Shaping a nanobody against an SRPBCC family protein

The target is an SRPBCC family protein from a Candidatus Rokubacteria bacterium: MPPLSHCVTAECAVPARRAYAFLADGLEVGRWALGSFAASKVGRNLFRGRSLFDGTDVLYRPVGDAARLIVDYHVGTKPQALAPRVMARVVPGEATGRDKGSCLVTLVAWRDASMSEARWERLVACHEVEIRLVQALLAEGKGP

The starting binder is a nanobody: EVQLVESGGGLVQAGGSLRLSCVASGITIANDLMAWYRQPPGNERDWVATIFQGFTLYADSVKGRFTVSRDNAKNTLYLQMNSLEPEDTATYYCWDLFKDIWGQGTLVTVSS

Structure prediction before any mutation:
Amino acid sequence: MPPLSHCVTAECAVPARRAYAFLADGLEVGRWALGSFAASKVGRNLFRGRSLFDGTDVLYRPVGDAARLIVDYHVGTKPQALAPRVMARVVPGEATGRDKGSCLVTLVAWRDASMSEARWERLVACHEVEIRLVQALLAEGKGP
Amino acid sequence: EVQLVESGGGLVQAGGSLRLSCVASGITIANDLMAWYRQPPGNERDWVATIFQGFTLYADSVKGRFTVSRDNAKNTLYLQMNSLEPEDTATYYCWDLFKDIWGQGTLVTVSS
């Protein structure tokens, strides 16, 4: 039985509030989401990215909850049929005995029932790369 | 100036091997997400492989035959292509995602 979800976590060397703001910013999503890269805004809190893998357009709406440091990503190909299949969760570093200037970022994906095994395996591998890309981009924006 | 330059393309018989190089100048690629794409004649540009921090991803059509790697000391990205097929005929491009820079491409022709 293939798993129904995938979670991946990285420690990021920035405060939780900053990581949340980055993840909730629909244009910034286009810098780390390989399946919806190079984002542009196409409506009220609606963004279009392009898959680096096949060049198709993907629509998404980041729905943030700043109090809980959660971003639900509603994704799809039609604005009226977006589904919340991806989530980012940020945990402040001090909440798990880590530095106050750090945080944990978790990406979660839920497998759509129609998704082939090959497509799911690619999504999982993409999230493993993307969590590292998020970590790197947050660190880059921290300095000079 | 800042550029990526591919080399190593050419004519090869089916079943053969080639190694492509992508040399970066004016930038350092060691910590960047790097990718190979290819554009078959008369077709759209297709993703081939990606590398970031030791993690690699491959298109299904090349998995097991192609290997992406980099040599940080030489500031160079590689694509080792084994068991080449006529369907691999394309112009191959390297891309630096962080800097959004493409190379000019190197042509690979695989004859049957």

The site combines a helical face of the target, where hydrophobic A125, V129, L133 and A136 lie among charged residues such as R122 and R132, with loops carrying L34, F37, L52 and F53. The binder's CDR2 covers the helical face through F52, F55 and L57. Its L33, W95 and L97 meet the loops, helped by framework residues Y37 and W47.

All structures and binding effects here are computed predictions, not measurements. Residues are numbered sequentially along each chain, without an antibody numbering scheme. Each step mutates the reference, meaning the best design so far.

A59P with L97D likely makes the binder much looser than the starting design. The binder's A59 has no lasting contact, while its L97 rests against target F37, and the variant finds no reliable pose. A charge beside that aromatic ring could be costly, as could a proline constraining the backbone.

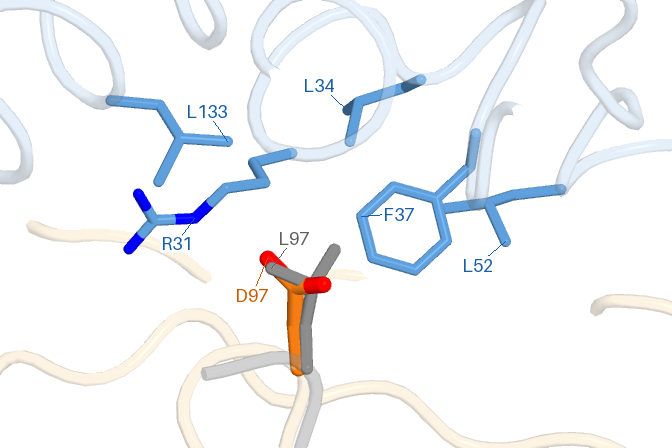
L97D overlaid on the earlier pose near target L34, F37 and L52, with the old side chain gray, the new one orange and target residues blue. Throughout, dashed lines are the polar contacts of just the one model drawn; a bond that most other predictions lack is treated as absent in the text.

When F98V is modeled, the complex is stabilized, and this variant becomes the reference. The binder's F98 lies against target L133, whereas valine makes no steady contact. Elsewhere, binder L33 picks up L133, and binder W47 and L97 gain contact with target L52. Removing the bulky ring may let these other residues settle closer.

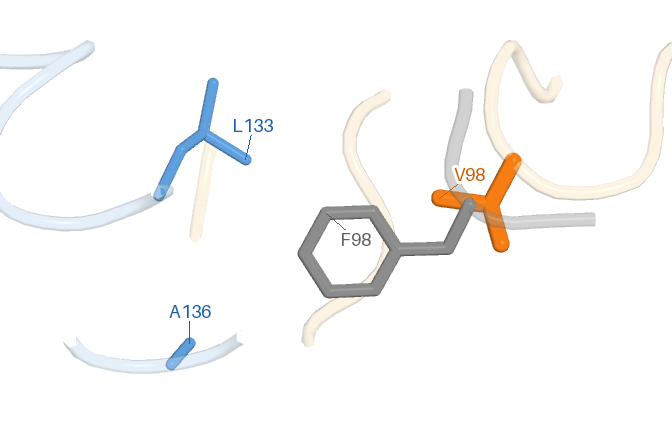
F98V beside target L133 and A136.

The L57W and L97I variant is likely to bind far less avidly than the reference. Binder L57 nestles among target F53, A125, C126 and V129, and L97 touches target L52. No convincing pose emerges with the replacements. Tryptophan may be too large for the space at 57, though this step cannot separate the two mutations.

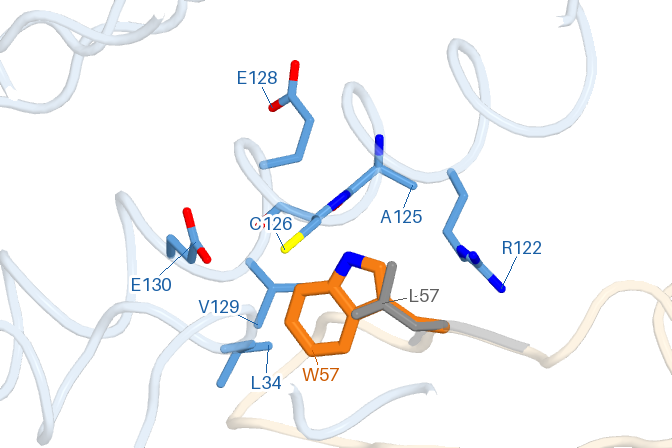
L57W overlaid on the earlier pose near target A125, C126 and V129.

T50Y with L97V is predicted to loosen binding sharply. Binder T50 only grazes target L52, which L97 also contacts, and the variant has no dependable placement. Tyrosine could crowd this loop, or the shorter valine could fall short of it.

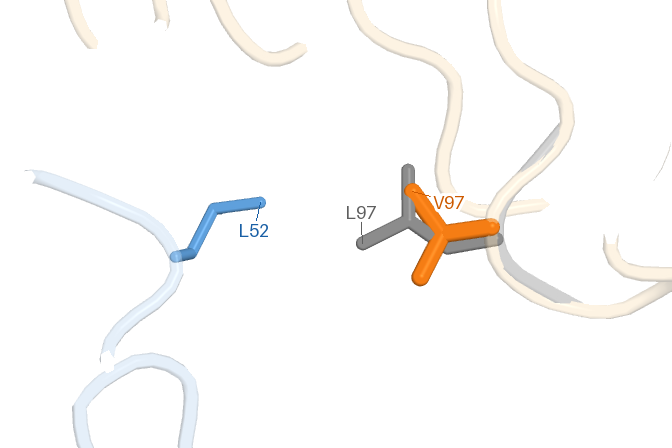
L97V overlaid on the earlier pose beside target L52.

Modeling F52S alone strongly destabilizes the complex. The binder's F52 lies across target R132, L133 and A136, and with serine the model cannot settle on a binding mode. A small hydroxyl side chain probably cannot replace the broad nonpolar surface that the ring lays on the helix.

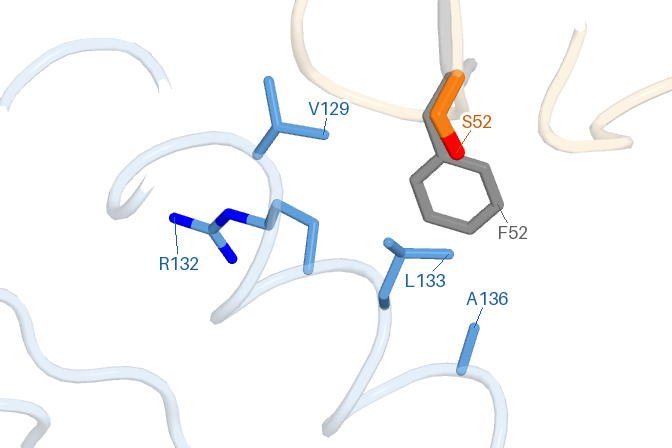
F52S overlaid on the earlier pose near target V129, R132, L133 and A136.

The F55E and L57W variant is expected to bind much more weakly than the reference. Binder F55 leans on target R132, and L57 fills the neighboring hydrophobic patch. Glutamate could in principle pair with the arginine, but no credible pose appears. Tryptophan at 57 is again suspect, although losing nonpolar contact at 55 may also matter.

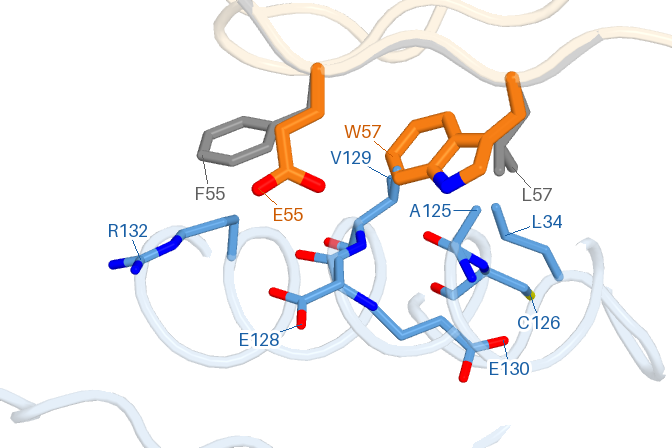
F55E and L57W overlaid on the earlier pose near target A125, V129 and R132.

Q53F with Y58H likely gives a far looser binder. The binder's Q53 just brushes target R132, and its Y58 has no consistent contact, yet the variant's placement becomes unreliable. These sparse contacts do not explain the result.

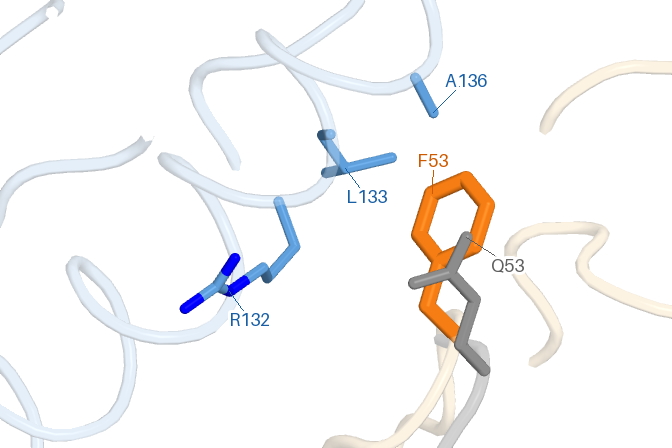
Q53F overlaid on the earlier pose near target R132, L133 and A136.

When G54E and F55L are modeled together, the complex is stabilized, and both are carried into the new reference. Binder G54 has no steady contact, but E54 forms a salt bridge with target R132. L55 keeps the contact that F55 makes with R132 and adds V129, while binder W47 loses target L52. The pair plausibly suits both parts of the arginine, offering a carboxylate to its charged tip and a nonpolar neighbor to its stem. Neither mutation can take the credit alone.

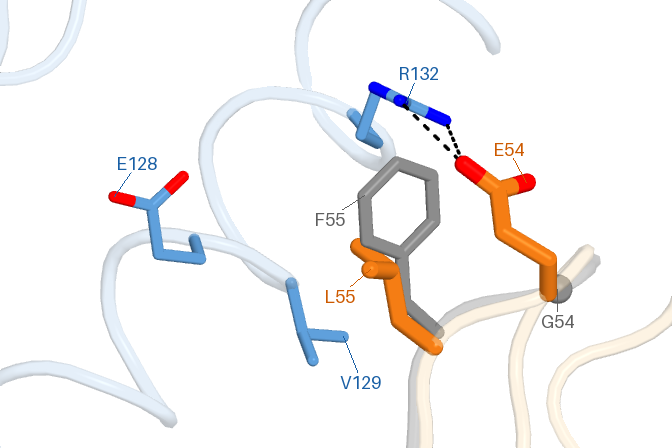
G54E and F55L beside target E128, V129 and R132.

The L97I variant is likely to bind about as well as the reference, which stays unchanged. Leucine touches target F37 and L52, while isoleucine keeps only F37, so the L52 contact seems dispensable here. This also points to tryptophan as the likelier problem in the earlier pairing of L57W and L97I.

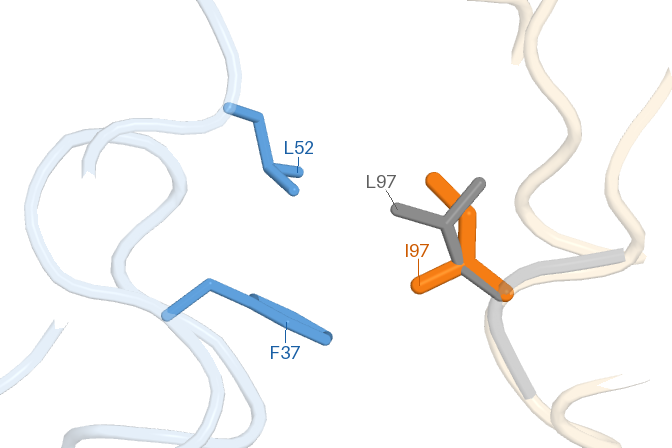
L97I beside target F37 and L52.

L55D with L57Q is predicted to make the binder much looser. The two binder leucines cover the helical face from target A125 to R132, and their replacements yield no trustworthy pose. Polar groups here would probably shed water without finding enough partners in return.

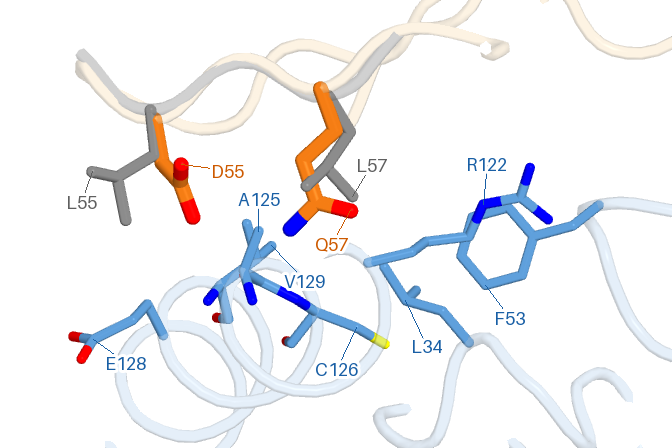
L55D and L57Q overlaid on the earlier pose near target A125, C126, E128 and V129.

With L33K and L57Q, the modeled complex is greatly destabilized. Binder L33 sits against target F37 and L133, bridging loop and helix, while L57 holds its patch around V129. The variant lacks a well-defined pose. Both mutations put polar groups into oily surroundings, so either could be responsible.

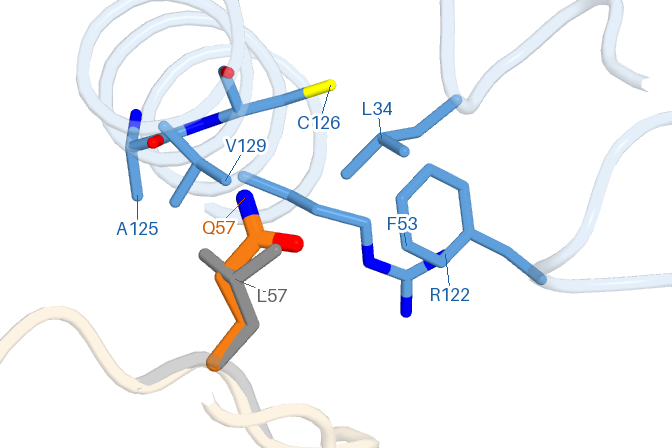
L57Q overlaid on the earlier pose near target F53, A125, C126 and V129.

The F52M and L57I variant is likely to bind far less avidly than the reference. Binder F52 covers target V129, R132 and L133, with L57 on the adjoining patch. Both replacements stay hydrophobic, yet no reliable pose results. Shape may matter as well, since flexible methionine lacks the flat face of a phenyl ring.

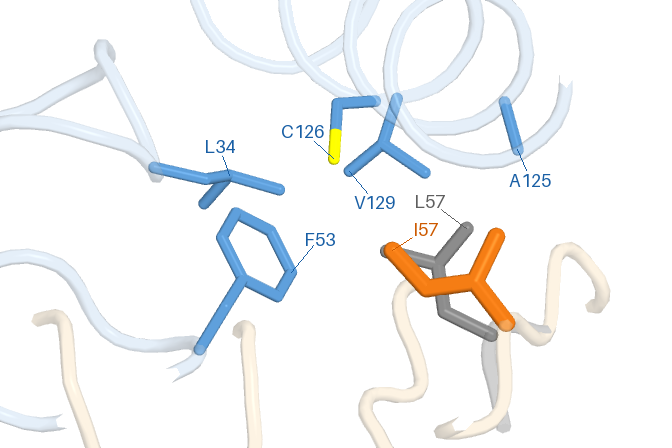
L57I beside target F53, A125, C126 and V129.

L33F with Q53W likely weakens binding greatly. Binder L33 fits against target F37 and L133, and Q53 skims R132. With larger aromatics at both positions, the nanobody has no clear placement. Crowding is a reasonable guess, but it cannot be pinned on either residue.

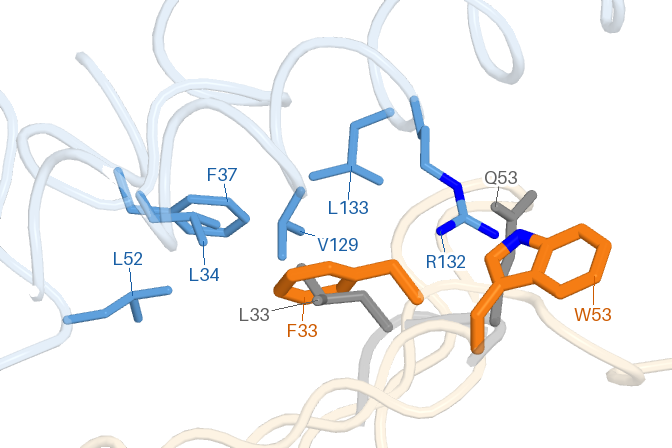
L33F and Q53W near target F37, R132 and L133.

When L57I and L97I are modeled together, the complex is stabilized, making this the reference. Binder I57 keeps target A125, C126 and V129 but gives up F53, and I97 keeps F37 but gives up L52. Meanwhile, binder framework residue K63 gains a salt bridge with target E121, perhaps through a small shift in seating. Since L97I alone changes little, the gain probably comes from L57I or the combination. That also makes F52M the likelier culprit in its pairing with L57I.

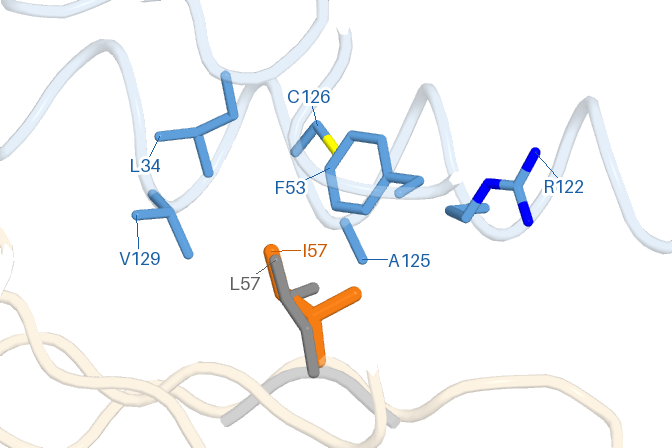
L57I among target F53, A125, C126 and V129.

The F52S variant of this reference is expected to bind far less avidly. Binder F52 now spans target V129, R132, L133 and A136, and serine again leaves no dependable pose. The changes accumulated around it apparently cannot make up for the ring.

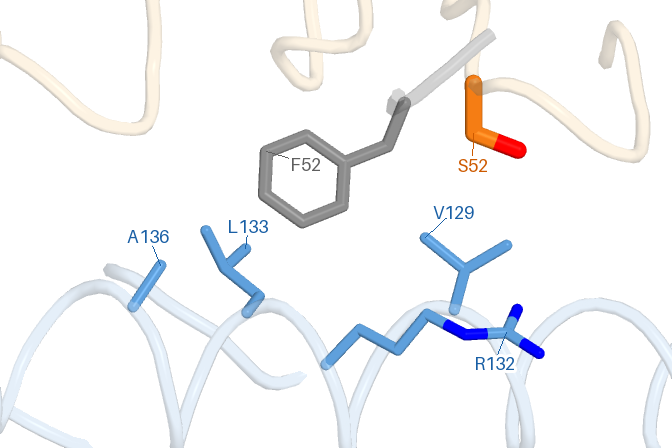
F52S overlaid on the earlier pose beside target V129, R132, L133 and A136.

The best design overall carries G54E, F55L, L57I, L97I and F98V. It is predicted to bind far better than the starting nanobody, with moderate confidence in the modeled interface. Its sequence is: EVQLVESGGGLVQAGGSLRLSCVASGITIANDLMAWYRQPPGNERDWVATIFQELTIYADSVKGRFTVSRDNAKNTLYLQMNSLEPEDTATYYCWDIVKDIWGQGTLVTVSS

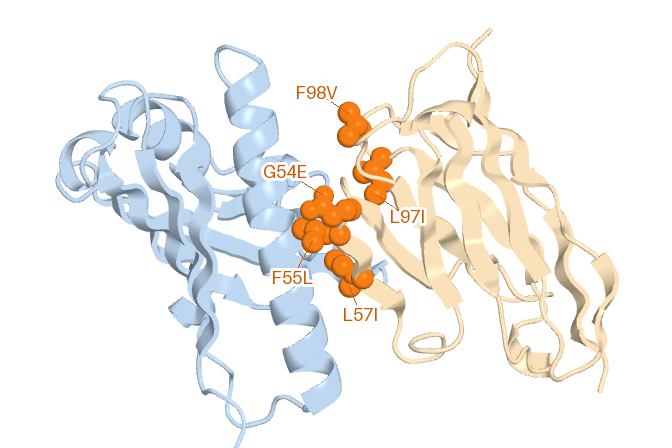
The whole final complex, with the target pale blue, the binder pale orange and side chains that differ from the start as orange spheres.

For this target, the predictions favor a closely fitted hydrophobic surface with charged partners at its edges. On the helical face, they favor phenylalanine at binder position 52 over target V129, R132, L133 and A136, and a medium aliphatic side chain at 57 against A125, C126 and V129. Binder E54 and L55 work as a pair around target R132, which also hydrogen bonds with binder Q53. Binder K63 pairs with target E121.

On the loop side, the favored design has leucine at binder position 33 against target L34 and F37, and leucine or isoleucine at 97 against F37. Binder W95 rests on target L52, Y37 hydrogen bonds to that residue's backbone, and W47 meets target F53 and R122, though these three positions are never varied. At 98, valine is preferred to phenylalanine despite making no steady contact.

The clearest thing to avoid is replacing the binder's F52 with a small polar residue. The predictions also disfavor polar or charged side chains at binder positions 33, 55, 57 and 97, and added bulk at 33, 50, 53 and 57, but these warnings are less certain because they rest on paired mutations.